# Nanobody mutations against UPF0225 protein F9K25_04390

The target was UPF0225 protein F9K25_04390 from Pseudomonadota, possibly a single domain of it.

Target sequence: MNAGSACPCDLGKAYAACCGPYLDHAQRPATAEALMRSRYSGYVLARKDYLLRTWHESTRPGALDLNDAGTVRWLGLKILRTEAGGPDDARGVVEFVARYKVGGKAHRLHETSRFVREGGQWFYLDGA

Starting nanobody, numbered sequentially along its chain: EVQLVESGGGLVQAGGSLRLSCVASGITDPLIYMAWYRQPPGNERDWVATITIRYTSYADSVKGRFTVSRDNAKNTLYLQMNSLEPEDTATYYCWDRDYKIWGQGTLVTVSS

Folding the sequences together gives this model.
């Protein structure tokens, strides 16, 4: 991803000032929302290793295969709400909608994701 | 009414293969998040594999041996099971997260 390119998770921000530090430079998101946004960018950019290492061990799959980027075109992300998930919280919830296209038709992925913070680091737990 | 119906189970020798199918009917929205689970005799239902719009994922116990796929034109989810072991003996269920429904299950018996 070009450092000057728009971030997948927020088209109004440069990637290098948004998710780039987390995906490319081993910085840790301070909040559940920041982790969630970086994982969305991870899916868009096919960063499998990032997705696995930010997935909580209790729910992490044994094997993960990402969909081909050419099959799904991601159009944007909107955070609907958060519950806790601040820098000092142990748990967080992020509800979001991601828009995408498959075969020329637009769709919405609506998910409520849970996060936990352990050892100063946020992890994705599961979604509903 | 949305329904999921599994098929393809049966008796197979260790080392063999089976392909399970799960046909969805009554669908009004795209199937976004589906999974296979299995319930060994006398045990709880265990997660096997998930297929979503973003990824396909597998439990450690089946990775490299099982492959999930789907045919959207037929509203059908598949589980290709290779290198079967007696420990894979279970009733296999498909599940859809958004509709919150289970199929009836199909029995797989792997003999040694």
């Amino acid at each position: 991803m070009n450092a000057g390119s728009a971030c997948p998770c927020d088209l109004g921000k440069a990637y290098a000032a948004c998710c780039g530090p987390y995906l490319d430079h081993a910085q840790r998101p301070a909040t559940a929302e920041a982790l969630m946004r970086s994982r969305y960018s991870g899916y868009v950019l096919a960063r499998k290793d990032y997705l696995l290492r930010t997935w909580h061990e209790s729910t992490r799959p044994g094997a993960l295969d990402l969909n081909d980027a050419g099959t799904v075109r991601w159009l944007g992300l909107k955070i609907l709400r958060t519950e806790a998930g601040g820098p000092d919280d142990a748990r967080g919830v992020v509800e979001f909608v991601a828009r995408y296209k498959v075969g020329g038709k637009a769709h919405r992925l609506h998910e409520t994701s849970r996060f936990v913070r352990e050892g100063g680091q946020w992890f994705y737990l599961d979604g509903a | 009414e949305v329904q999921l119906v599994e098929s393809g189970g049966g008796l197979v020798q260790a080392g063999g293969s089976l392909r399970l199918s799960c046909v969805a009917s009554g669908i009004t929205d795209p199937l976004i998040y589906m999974a296979w689970y299995r319930q060994p005799p006398g045990n709880e239902r265990d997660w096997v594999a998930t297929i979503t719009i973003r990824y396909t994922s597998y439990a450690d116990s089946v990775k490299g041996r099982f492959t999930v796929s789907r045919d959207n034109a037929k509203n059908t989810l598949y589980l290709q099971m290779n290198s079967l072991e007696p420990e894979d003996t279970a009733t296999y269920y498909c599940w859809d997260r958004d509709y919150k429904i289970w199929g009836q299950g199909t029995l797989v018996t792997v003999s040694s």

All structures and outcomes here came from computation, and none from experiment.

## Tyr55Asn and Tyr58Ile

According to the prediction, Tyr55Asn with Tyr58Ile made the binder far worse at holding the target than the starting design. Both sites lay in CDR2. Tyr55 had rested against target Tyr43, Trp55, Leu64 and Leu66, while Tyr58 made backbone hydrogen bonds with target Gly62 and Ala63. The candidate had no reliable pose, but a small, polar asparagine probably suited that hydrophobic patch poorly.

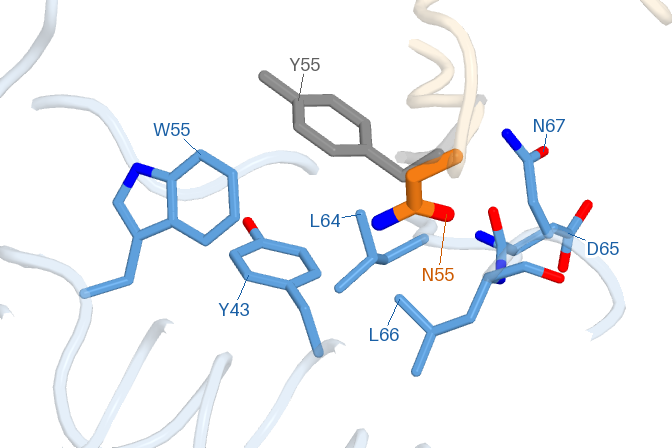
Tyr55Asn laid onto the earlier pose near target Tyr43, Trp55 and Leu64, with the old side chain gray, the new one orange and target residues blue. Throughout, dashed lines are the polar contacts of just the one model drawn; the text goes by what most predictions agree on, which may be fewer bonds.

## Ile53Arg and Arg54Gly

Edited by Ile53Arg and Arg54Gly, the binder was expected to bind far less strongly. In CDR2, Ile53 had touched target Val72, Trp74 and Tyr100, and Arg54 had formed a salt bridge with target Glu111. No dependable pose emerged. Placing a charge among nonpolar side chains, or loosening the loop with glycine, may have been costly.

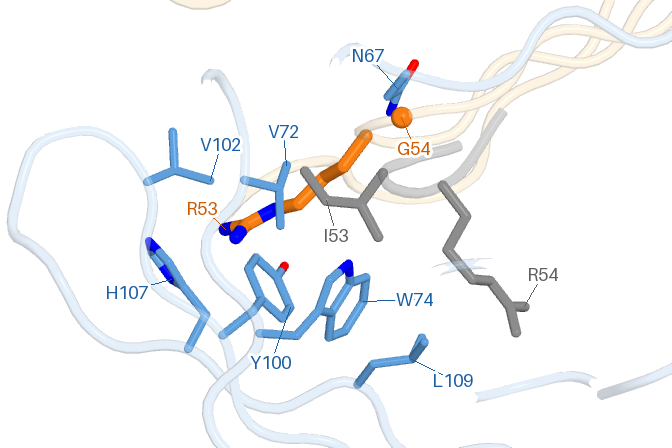
Ile53Arg and Arg54Gly laid onto the earlier pose near target Val72, Trp74 and Tyr100.

## Ile53Val and Tyr58Met

The Ile53Val and Tyr58Met pair was a predicted affinity-reducing change. Valine reached target Tyr100 but not Val72 or Trp74, and the backbone bond to target Asn67 disappeared. Met58 kept a backbone bond with target Ala63 only. Binder Pro30 gained target His107, while framework Trp47 lost target Pro61.

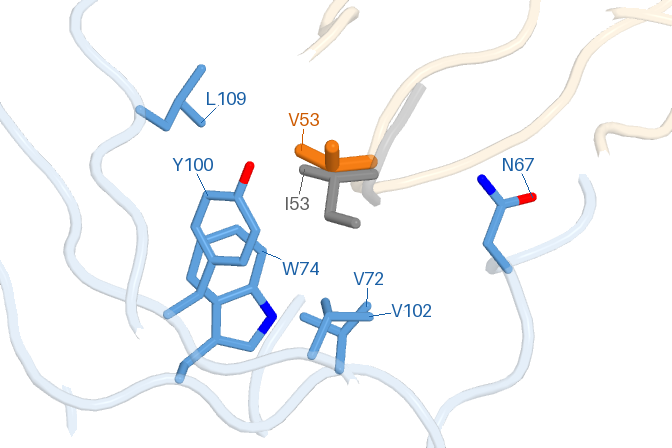
Ile53Val beside target Val72, Trp74 and Tyr100.

## Ile32Met, Ile53Trp and Tyr58Trp

The candidate with Ile32Met, Ile53Trp and Tyr58Trp bound far less strongly in the model than the starting design. Ile32, in CDR1, had only grazed target Tyr100, Arg108 and Leu109. The complex could not be placed reliably, so crowding by the tryptophans remained a guess.

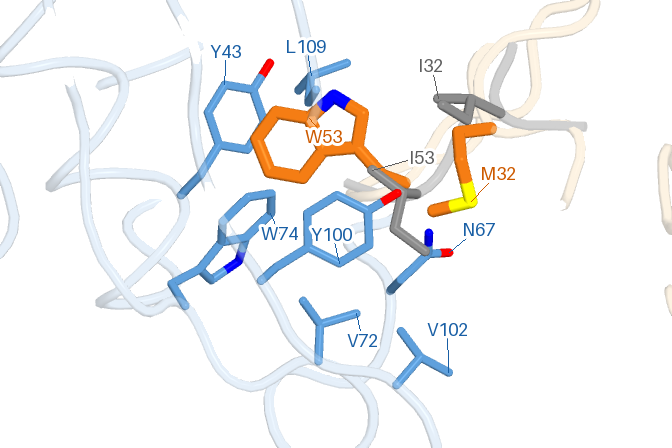
Ile32Met and Ile53Trp near target Trp74, Tyr100 and Leu109.

## Arg54His and Tyr55Glu

Introducing Arg54His and Tyr55Glu sharply lowered predicted binding and left the pose uncertain. Histidine is shorter than the arginine that had reached target Glu111, and usually uncharged. Glutamate would have brought a charge to the hydrophobic patch around target Leu64, a plausible penalty.

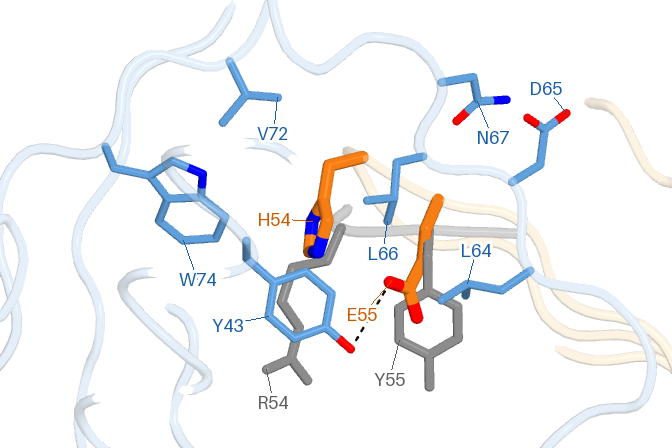
Arg54His and Tyr55Glu near target Tyr43, Leu64 and Trp74.

## Arg54Ala and Thr56Ser

By the prediction, Arg54Ala with Thr56Ser made the binder better at holding the target, and this became the best design so far. Ala54 still touched target Tyr43 but gave up Trp74, Leu109, the Glu111 salt bridge and the backbone bond with Asn67. Ser56 preserved threonine's backbone bond with target Asp65. These contacts did not explain the gain, though they showed that arginine was dispensable here.

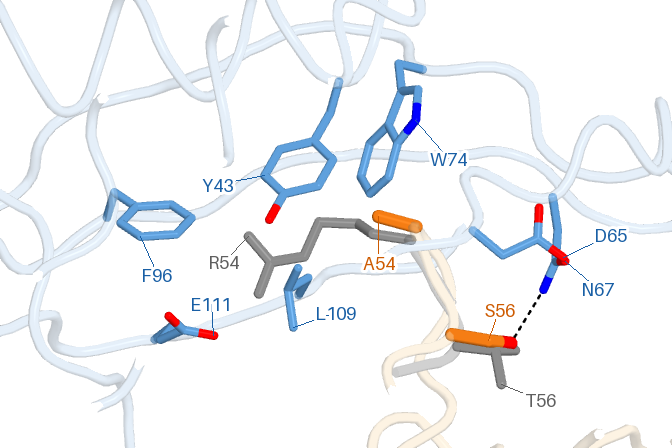
Arg54Ala and Thr56Ser near target Tyr43, Asp65 and Glu111.

## Ile53Val, Tyr55Met and Ser57Ala

With Ile53Val, Tyr55Met and Ser57Ala added, the binder was expected to bind more strongly, and all were carried forward. Val53 touched target Val72 as well as Trp74 and Tyr100. Met55 kept target Tyr43 and Leu64 but lost Trp55, and Ala57 stayed against target Pro61. In CDR3, Arg97 lost a hydrogen bond to the backbone of target Gly127. Less polar side chains may have suited these surfaces, but no mutation could be credited alone.

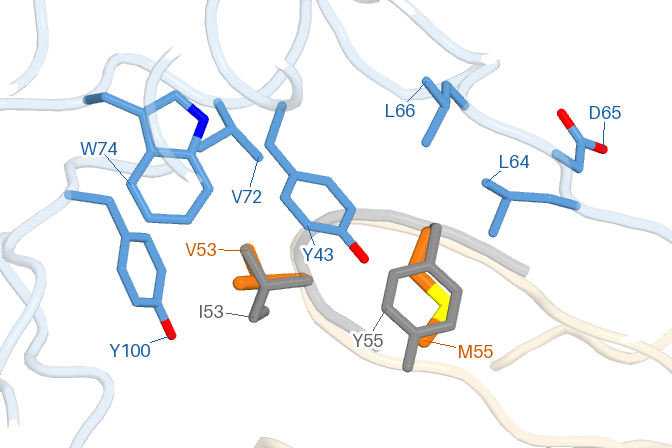
Ile53Val and Tyr55Met near target Tyr43, Leu64, Trp74 and Tyr100.

## Tyr58Ser and Arg97Pro

Tyr58Ser with Arg97Pro was computed to reduce affinity greatly, and gave no trustworthy pose. Tyr58 had lain against target Ala63, while Arg97 had paired with target Glu111 and touched Ala128. Serine offers little packing surface, and proline cannot form a salt bridge, so either loss could have mattered.

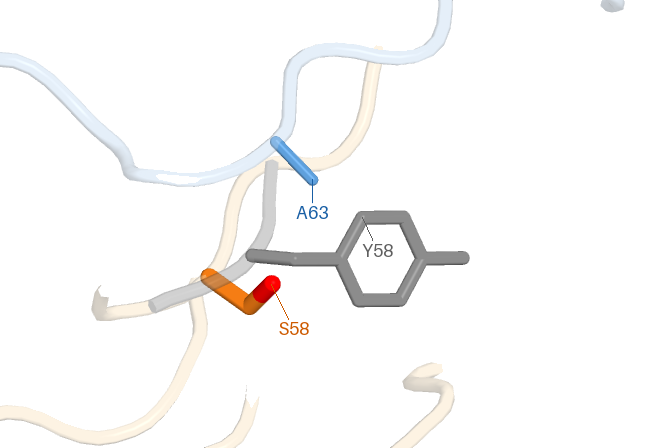
Tyr58Ser beside target Ala63.

## Asp29Gly and Ile32Gln

The candidate with Asp29Gly and Ile32Gln was predicted to bind more strongly and became the best design so far. Where isoleucine had hardly reached the target, Gln32 hydrogen-bonded to Tyr100 and the Arg108 backbone and leaned against Leu109. An amide both donates and accepts hydrogen bonds, which probably suited this site. Binder position 29, also in CDR1, made no lasting contact before or after, though an indirect effect was possible.

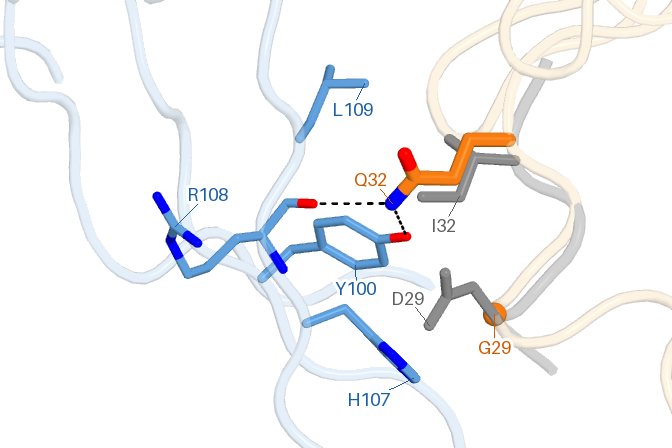
Asp29Gly and Ile32Gln near target Tyr100, Arg108 and Leu109.

## Gln32Glu and Val53Gly

Introducing Gln32Glu and Val53Gly left predicted binding about the same, and neither was kept. Glu32 retained the bond to the target's Arg108 backbone but exchanged Tyr100 for His107. Gly53 replaced side-chain packing with backbone bonds to target Asn67 and Tyr100. Binder Ala54 shifted from target Tyr43 to Trp74 and bonded with Asn67. The gains and losses apparently balanced.

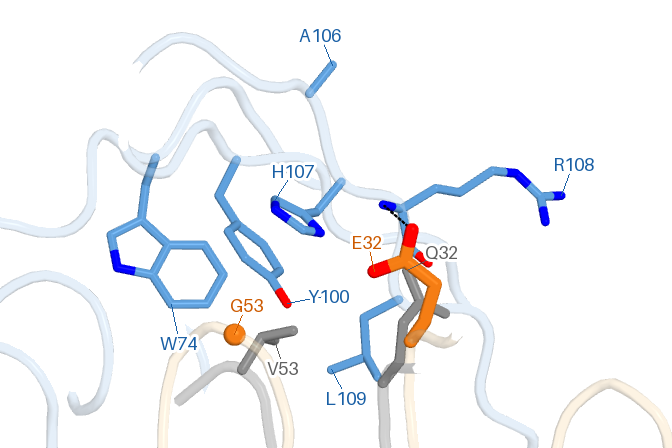
Gln32Glu and Val53Gly near target Trp74, Tyr100, His107 and Arg108.

## Ala57Trp and Ala59Phe

In the model, Ala57Trp with Ala59Phe made the binder far worse at holding the target. Trp57 extended beyond target Pro61 to Trp55 and Leu64, while Phe59, like alanine, only brushed target Gly62. Binder Arg97 lost contact with target Gly127. The broader packing did not account for the drop, although bulky rings may have strained CDR2.

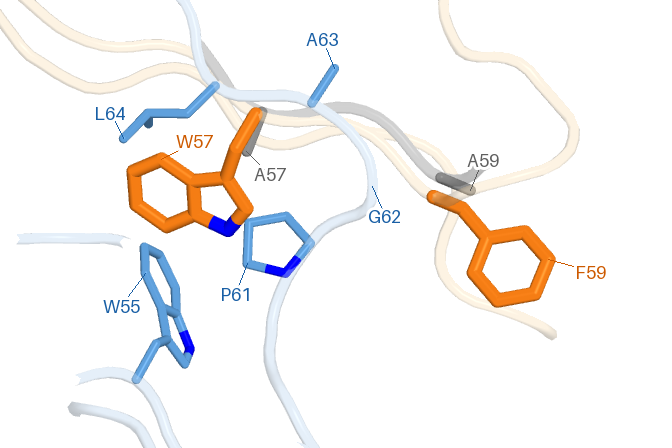
Ala57Trp and Ala59Phe near target Trp55, Pro61, Gly62 and Leu64.

## Pro30Leu, Val53Leu and Tyr58Lys

Carrying Pro30Leu, Val53Leu and Tyr58Lys, the binder was expected to bind much less strongly. In CDR1, Leu30 touched target Val102 instead of His107. Leu53 kept target Tyr100 but lost Trp74, and binder Gln32 lost target Leu109. Lys58 preserved tyrosine's contacts with target Gly62 and Ala63, so the blame could not be assigned.

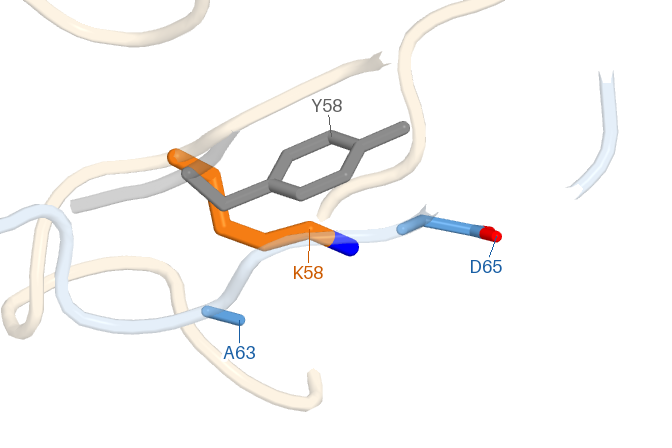
Tyr58Lys beside target Ala63 and Asp65.

## Val53Leu and Ser56Gly

Val53Leu with Ser56Gly was a strongly affinity-reducing change in the prediction. Leu53 still met target Trp74 and Tyr100, and Gly56 still bonded to the backbone of target Asp65. The contacts offered no explanation. Leucine's different shape or glycine's flexibility may have been responsible.

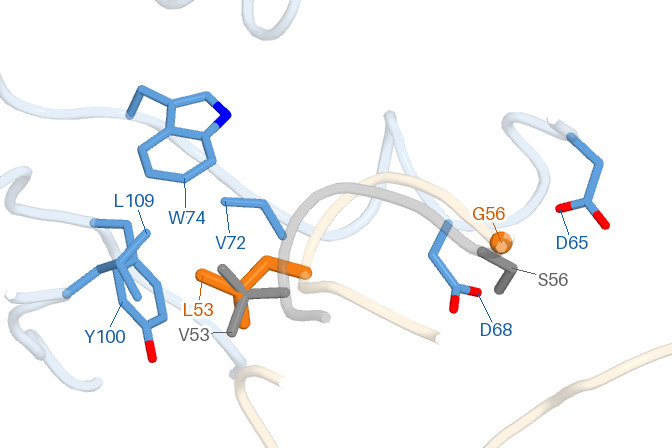
Val53Leu and Ser56Gly near target Asp65, Trp74 and Tyr100.

## Val53Ala and Tyr58Asn

The candidate with Val53Ala and Tyr58Asn was modelled as binding far less strongly than the best design so far. Ala53 lost target Trp74. Asn58 kept the backbone bonds but no longer rested against target Ala63, and binder Gln32 lost target Leu109. Since glycine had been tolerated at 53, albeit with another mutation, losing the tyrosine seemed the likelier cause.

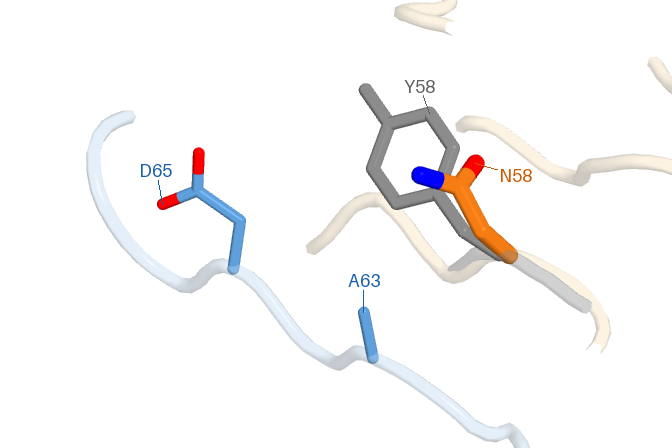
Tyr58Asn beside target Ala63 and Asp65.

## Val53Ile, Met55Tyr and Tyr99Asn

Introducing Val53Ile, Met55Tyr and Tyr99Asn left computed binding essentially intact, and the best design so far stood. The restored Ile53 added target Val72, and the restored Tyr55 regained target Trp55. Binder position 99, in CDR3, had no persistent contact in either form. Both the old and new residues at 53 and 55 appeared acceptable.

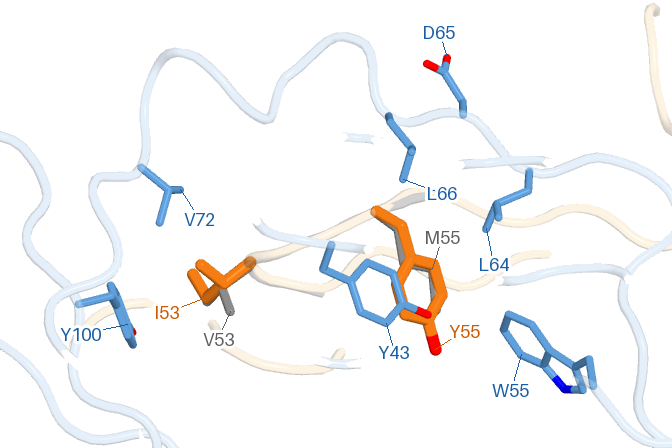
Val53Ile and Met55Tyr near target Tyr43, Trp55, Val72 and Tyr100.

## Met55Ile and Tyr58Ile

According to the prediction, Met55Ile with Tyr58Ile made the binder far worse at holding the target. Ile55 kept target Tyr43 and Leu64 and added Leu66. Ile58 retained its backbone bonds but lost packing against target Ala63. This again suggested a role for the tyrosine side chain, although a poor fit of branched Ile55 was not excluded.

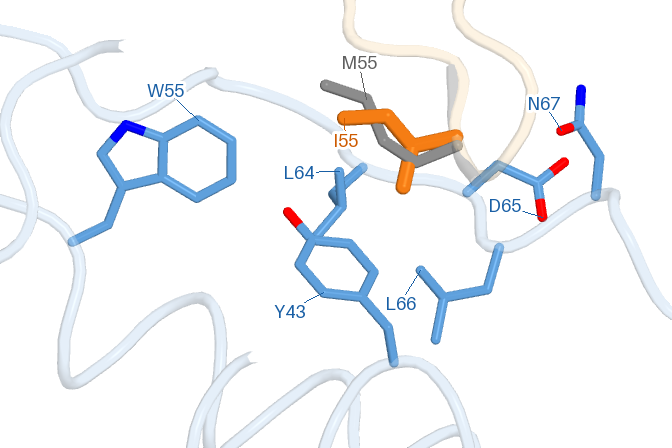
Met55Ile near target Tyr43, Leu64 and Leu66.

## The final design and the target's preferences

The best design overall carried Asp29Gly, Ile32Gln, Ile53Val, Arg54Ala, Tyr55Met, Thr56Ser and Ser57Ala. It was predicted to bind far better than the start, with a confidently modelled interface.

Final sequence: EVQLVESGGGLVQAGGSLRLSCVASGITGPLQYMAWYRQPPGNERDWVATITVAMSAYADSVKGRFTVSRDNAKNTLYLQMNSLEPEDTATYYCWDRDYKIWGQGTLVTVSS

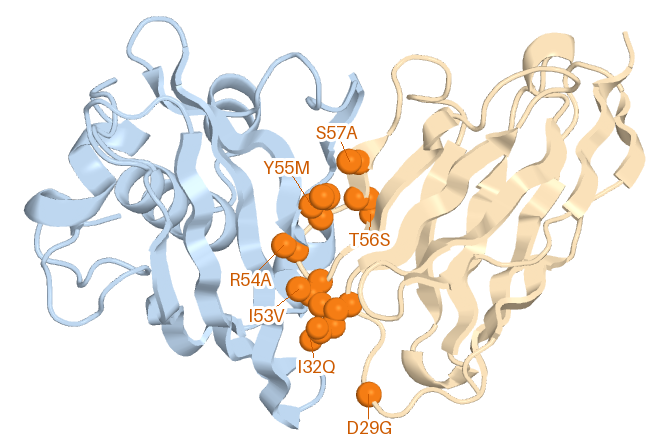
The final complex, with the target pale blue, the binder pale orange and side chains that differ from the start as orange spheres.

The predictions favored a CDR2 that paired its backbone with target Gly62, Ala63 and Asp65. Along it, they favored valine or isoleucine at 53 against target Trp74 and Tyr100, alanine at 54, and methionine or tyrosine at 55 against target Tyr43 and Leu64. Serine at 56, alanine at 57 and tyrosine at 58 completed the stretch. Every candidate that replaced Tyr58 fared worse, though each carried other mutations.

Outside CDR2, the favored design had a hydrogen-bonding glutamine at 32, with glutamate tolerated alongside Gly53. It kept Pro30 against target His107 and Arg97 paired with target Glu111. Framework Trp47 and Lys63 bordered the target's Pro61 to Ala63 stretch.

Judging only from combined mutations, the predictions argued against leucine, arginine or tryptophan at binder position 53, asparagine or glutamate at 55, glycine at 54 or 56, and large rings at 57 and 59.